# Mutating a minibinder against a DUF4810 protein

The target is a DUF4810 domain-containing protein from *Gallibacterium anatis*.

Target sequence: MRNTKQIIIAMMGLLIVACSSNQNMYQWGGGAYASSVYTALTDESNPQEELKKLEEIVQNPEGKKIPPGLYAHMGLLYAKVGDTEKAFGFYQKEVELYPESRQFIEFISNK

Starting minibinder: SRLEELAELQAEPVRELARRRGASEEEAERRVASIREHAARGDLRALKRDVIEVIDALKPDPEVPEDAIMTHNMLIALQ

Structure prediction before any mutation:
Amino acid sequence: MRNTKQIIIAMMGLLIVACSSNQNMYQWGGGAYASSVYTALTDESNPQEELKKLEEIVQNPEGKKIPPGLYAHMGLLYAKVGDTEKAFGFYQKEVELYPESRQFIEFISNK
Amino acid sequence: SRLEELAELQAEPVRELARRRGASEEEAERRVASIREHAARGDLRALKRDVIEVIDALKPDPEVPEDAIMTHNMLIALQ
């Protein structure tokens, strides 16, 4: 289990390095998004702290695009803290921005 | 079952990433079959491991929109 966790961290770190290239079109948040996904997959999430960091990405994308999955992930975190209204609002934002995600969003929203 | 629904959501991304990254159709179908088998057994941990292994082996490019979308759809559905 701990070796699997280290492998997952290394994989997420590689994605962050690739996203830091000068040709990066997506705002990955300097590692905040990848780290939040990792903690969710390992059941170690701190939703309120993570949402604070992810809201900063959304509010200040610095001329880059919102990455695929960021809105959906924020929706999952808001659901964990019991904010159903925001959770579904973010699921809707994900599908509006990335229509290809509709089936996956319906799945995570229990539809 | 919900795990079997999850496995079916993973099938198209696995096949498409394999095509885009130059893996054979046989490799793609082996990976899909493993995901389906673990779902049928109710083994979420093994299913998650299968999906992570696909991403690690096929190396989707985060600078390519289609790769990024498929990768994150695969990951968000595991949560």

All structures and binding outcomes here are computed predictions, and none comes from an assay.

## Helices 3 and 1

The first variant changes binder lysine 48 to arginine, on helix 3, where the lysine only grazes target Leu41. The calculation favors it, and it becomes the parent sequence on which further mutations are made. Arg48 lies against Leu41, hydrogen bonds to its backbone and forms a salt bridge with target Asp43. Its broad guanidinium group probably serves both polar partners better than lysine's single amine can.

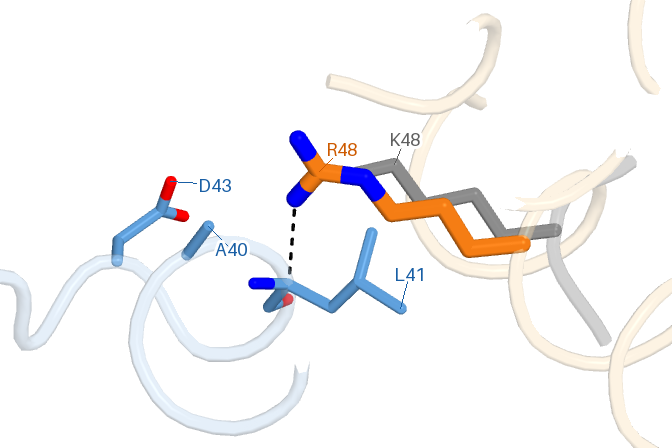
Lysine 48 (gray) to arginine (orange), with target Ala40, Leu41 and Asp43 in blue. In every panel, a dashed line is a polar contact in that particular model; the description keeps to bonds found in a majority of the models.

On helix 1, arginine 2 to glycine removes a side chain that hydrogen bonds to the backbone of target Phe107 and touches both that residue and target Lys111. The calculation is indifferent, so the parent stays. Gly2 hardly reaches Phe107, but relief of the repulsion between arginine and Lys111 may offset the lost contacts.

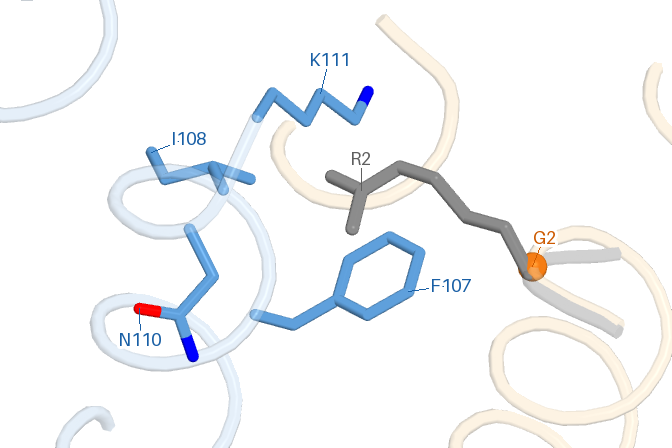
Arginine 2 to glycine, near target Phe107 and Lys111.

Binder Leu6 also rests on target Phe107, and the next mutation is leucine 6 to phenylalanine. It is strongly disfavored. The new ring still meets Phe107, but binder Arg48 loses its salt bridge and binder Pro62 leaves target Trp28. Accommodating the extra bulk may disturb distant parts of the interface.

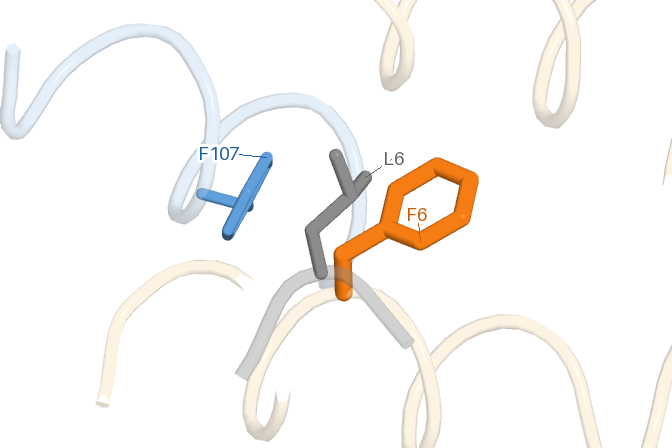
Leucine 6 to phenylalanine, beside target Phe107.

## Helix 4, the C terminus and the Phe107 patch

Alanine 68 to glycine removes a helix 4 methyl group that sits against target Pro68. The calculation disfavors this by a wide margin. Little contact with Pro68 remains, and glycine's flexibility probably also makes the helix less stable.

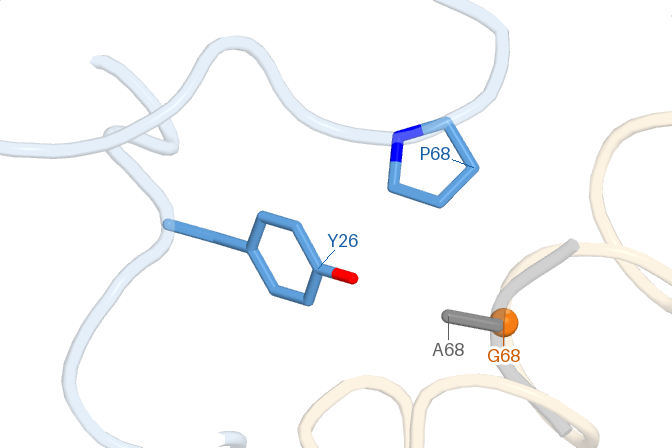
Alanine 68 to glycine, with target Tyr26 and Pro68.

Back on helix 1, glutamate 5 to phenylalanine replaces another neighbor of target Phe107. This variant is neither favored nor disfavored, and is set aside. Phe5 touches the same residue and finds no new partner, so an aromatic ring seems to add little here.

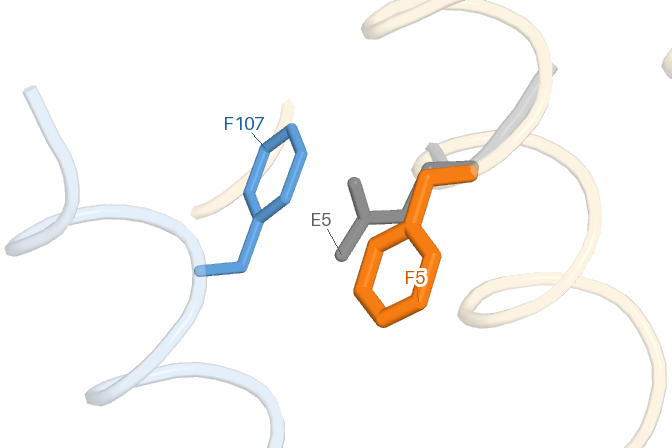
Glutamate 5 to phenylalanine, beside target Phe107.

The binder's terminal Gln79 touches target Ala40 and Leu76 and hydrogen bonds to target His73. Changing glutamine 79 to aspartate is heavily disfavored. Asp79 keeps Leu76 and a bond from its own backbone to target Lys111, and gains a salt bridge with target Lys80, but it loses Ala40 and His73. Binder Glu63 also loses its hydrogen bond to target Trp28. The new charge pair apparently cannot replace what the longer, neutral amide provides.

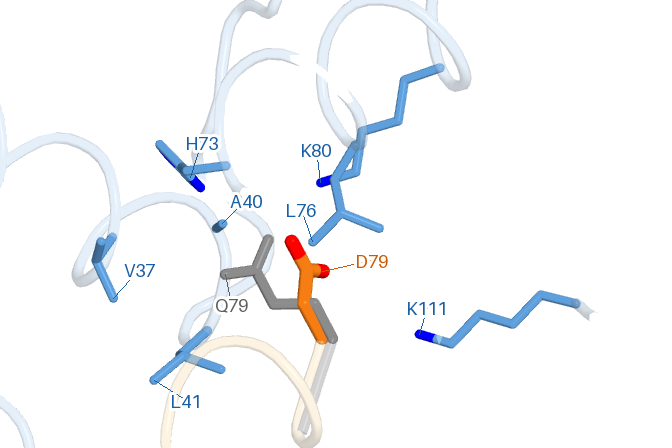
Glutamine 79 to aspartate, among target Ala40, His73, Leu76 and Lys80.

Isoleucine 76 to leucine reshapes a helix 4 side chain in contact with target Ala72. The result is about level with the parent, which is retained. Leu76 of the binder instead meets target Gly69, His73 and Leu76, suggesting that this site accepts either aliphatic shape.

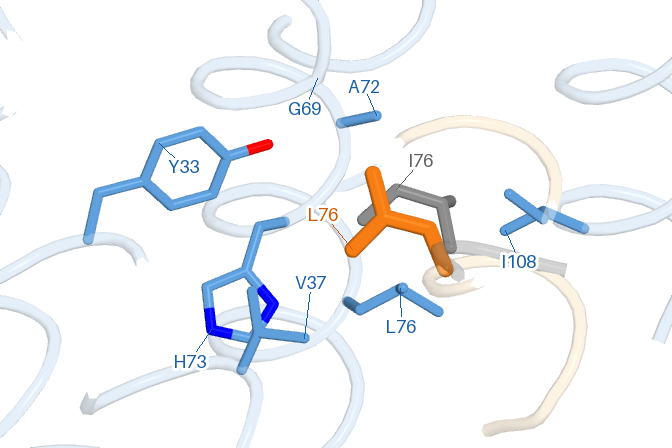
Isoleucine 76 to leucine, with target Gly69, Ala72, His73 and Leu76.

Arginine 2 to asparagine revisits the binder residue that bonds to the backbone of target Phe107. The calculation strongly disfavors it. Asn2 touches Phe107 without that bond, and binder Glu63 and Ile76 lose contacts farther away. Since glycine gives up the same bond at no apparent cost, the local contacts do not explain the result.

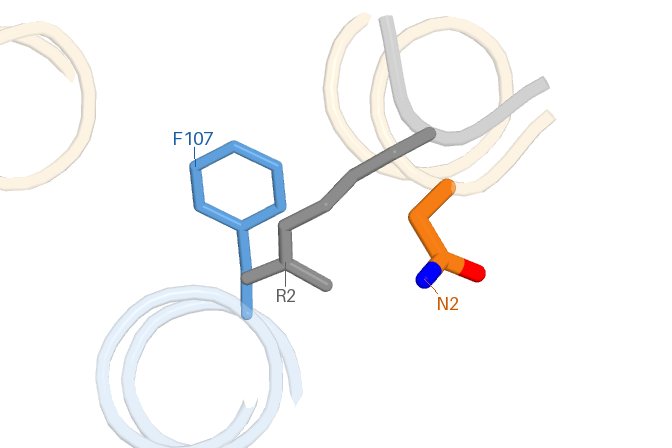
Arginine 2 to asparagine near target Phe107, with the old binder laid onto the new pose.

On helix 4, Asn73 hydrogen bonds to target Ser101 and leans on target Phe104. Mutating asparagine 73 to methionine leaves the prediction essentially unchanged, and is not carried forward. Met73 gives up the bond but additionally reaches target Ala72, Glu94 and Ile105. The wider packing may be cancelled by that loss and by others at binder Glu63, His72 and Ala77.

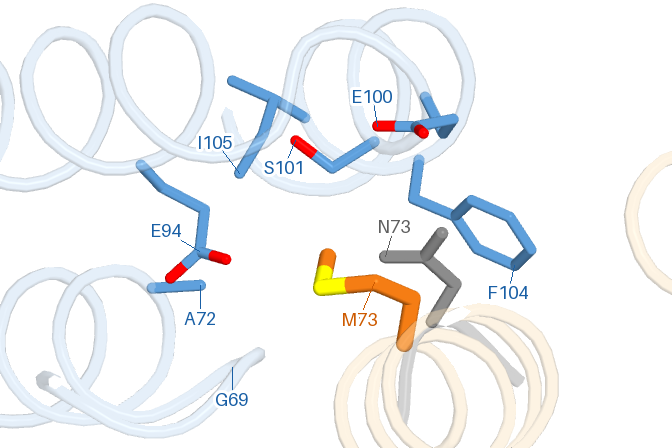
Asparagine 73 to methionine, among target Ala72, Glu94, Ser101, Phe104 and Ile105.

## Helix 3 and the following loop

Arginine 48 to tryptophan replaces the binder side chain that links the target's Leu41 backbone and Asp43. This variant is disfavored. Trp48 still lies against Leu41 but makes neither polar interaction, which supports the idea that arginine's value here lies in charge and hydrogen bonding more than size.

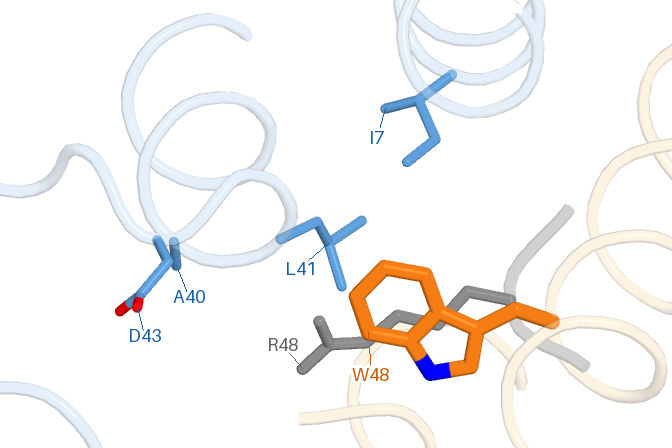
Arginine 48 to tryptophan, with target Leu41 and Asp43.

Next door, binder Arg49 hydrogen bonds to target Asn3. With arginine 49 to isoleucine, the calculation shows no real preference, and the parent stands. Ile49 has no persistent partner on the target, so the bond to Asn3 appears dispensable.

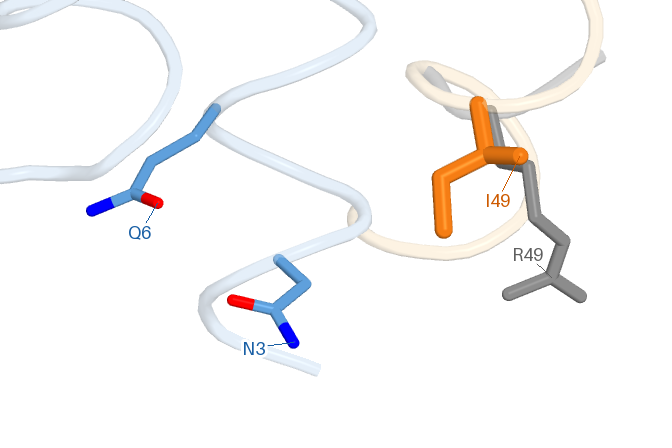
Arginine 49 to isoleucine, near target Asn3 and Gln6.

Proline 60 to aspartate alters a binder loop residue that makes no lasting contact with the target. It is sharply disfavored, and the binder can no longer be placed reliably. Contacts offer no explanation, though proline's rigidity may help shape the loop leading into helix 4.

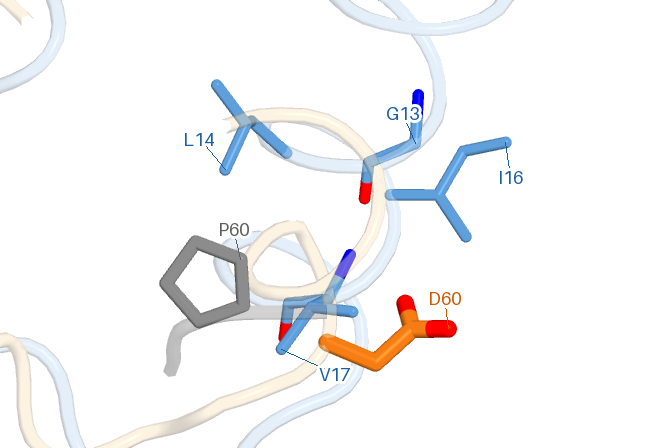
Proline 60 to aspartate near target Leu14, Ile16 and Val17, with the variant laid onto the earlier design's pose.

## The target's aromatic surfaces

Histidine 72 to tryptophan enlarges a helix 4 residue that touches target Trp28, Tyr33 and Pro68. It is favored by the calculation and joins Arg48 in a new parent sequence. Trp72 keeps both aromatic partners and trades Pro68 for target Ala34 and Val37. Nearby, binder Ile76 exchanges target Ala72 for Val37, and binder Ala77 gains target Phe104. The larger, less polar indole probably fills this hydrophobic site more completely.

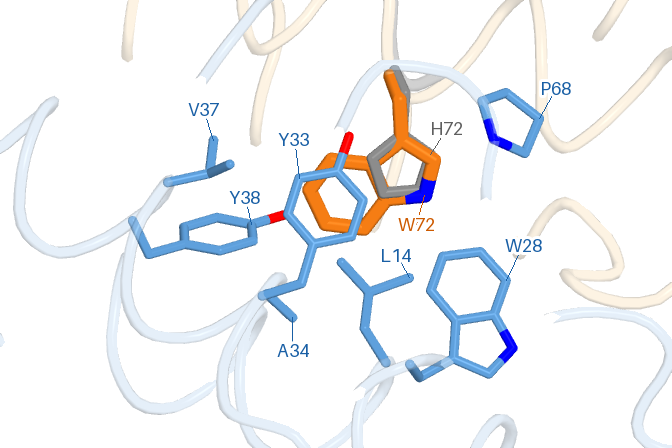
Histidine 72 to tryptophan, among target Trp28, Tyr33, Ala34, Val37 and Pro68.

In this parent, Arg2 still lies against target Phe107 and bonds to its backbone. Arginine 2 to methionine is strongly disfavored. The binder shifts, Met2 meets target Ile8 instead, binder Arg48 loses both polar interactions, and binder Ala68 leaves target Pro68. Given that glycine is tolerated in the earlier parent, the cost may come from this displacement more than from the absence of arginine.

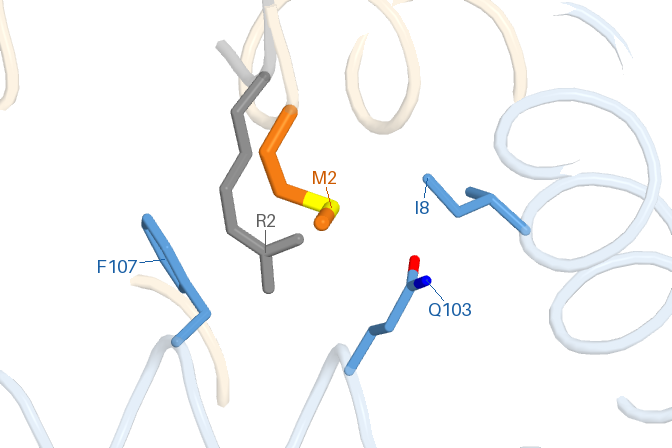
Arginine 2 to methionine, with target Ile8, Gln103 and Phe107 and the old binder laid onto the new pose.

Leucine 9 to alanine shortens a helix 1 side chain spanning target Gln103, Phe104 and Phe107. The calculation disfavors it heavily. Ala9 reaches only Phe104, and binder Glu5 and Ala77 also come away from Phe107. Leucine likely fills the space beside the two rings, and contacts gained near the binder's C terminus do not compensate.

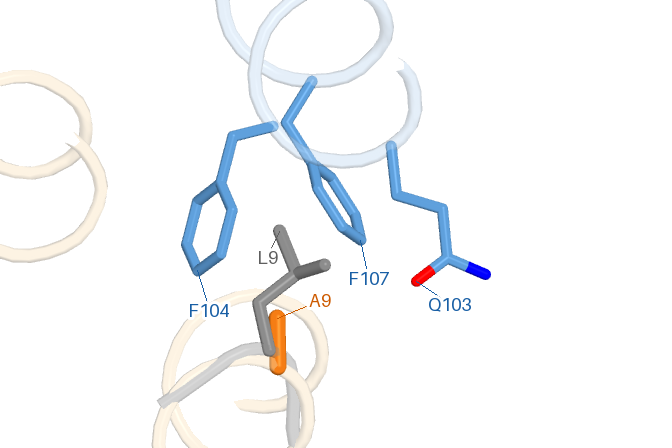
Leucine 9 to alanine, facing target Gln103, Phe104 and Phe107.

Leucine 6 to valine puts a smaller side chain where the binder's leucine rests on target Phe107. This is disfavored by a large margin. Val6 still touches Phe107, but the binder adopts a different pose. As phenylalanine also fares badly, the position seems to depend on leucine's size and shape, beyond simple hydrophobicity.

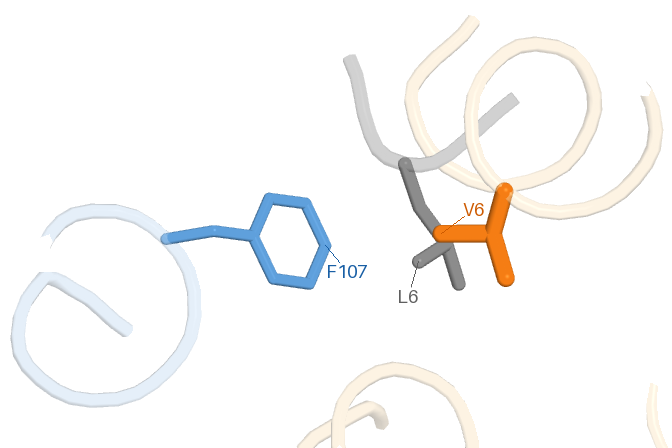
Leucine 6 to valine, beside target Phe107.

## The whole interface

The best design carries lysine 48 to arginine and histidine 72 to tryptophan. The calculation strongly favors it over the starting sequence and predicts its interface with confidence.

Final sequence: SRLEELAELQAEPVRELARRRGASEEEAERRVASIREHAARGDLRALRRDVIEVIDALKPDPEVPEDAIMTWNMLIALQ

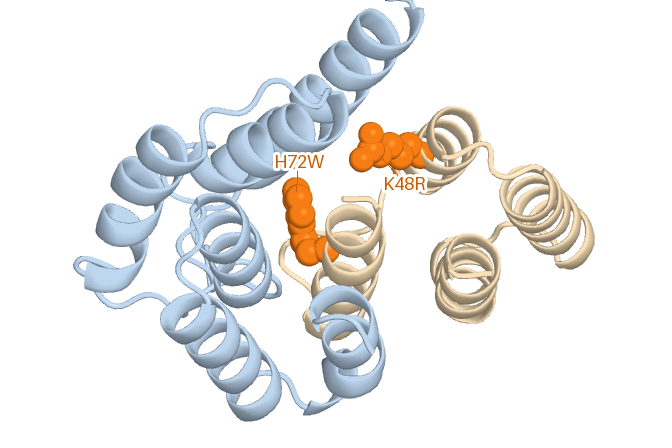
The final complex, with the target pale blue, the binder pale orange, and binder Arg48 and Trp72 as orange spheres.

The predictions favor a binder that covers two aromatic patches on this target. On helix 4, they prefer tryptophan at 72 against target Trp28, Tyr33, Ala34 and Val37, with alanine at 68 against target Pro68. On helix 1, they prefer leucine at 6 and 9, over the patch formed by target Phe104 and Phe107. The favored polar residues are arginine at 48, for the target's Leu41 backbone and Asp43, and glutamine at 79, for target His73.

Binder positions 5, 49, 73 and 76 each tolerate the one alternative tried, while position 2 accepts arginine or glycine but neither asparagine nor methionine. The predictions argue against resizing Leu6, trimming Leu9 or Ala68, trading the charge of Arg48 for aromatic bulk, or placing aspartate at 79 or at Pro60, even though that proline has no steady partner on the target.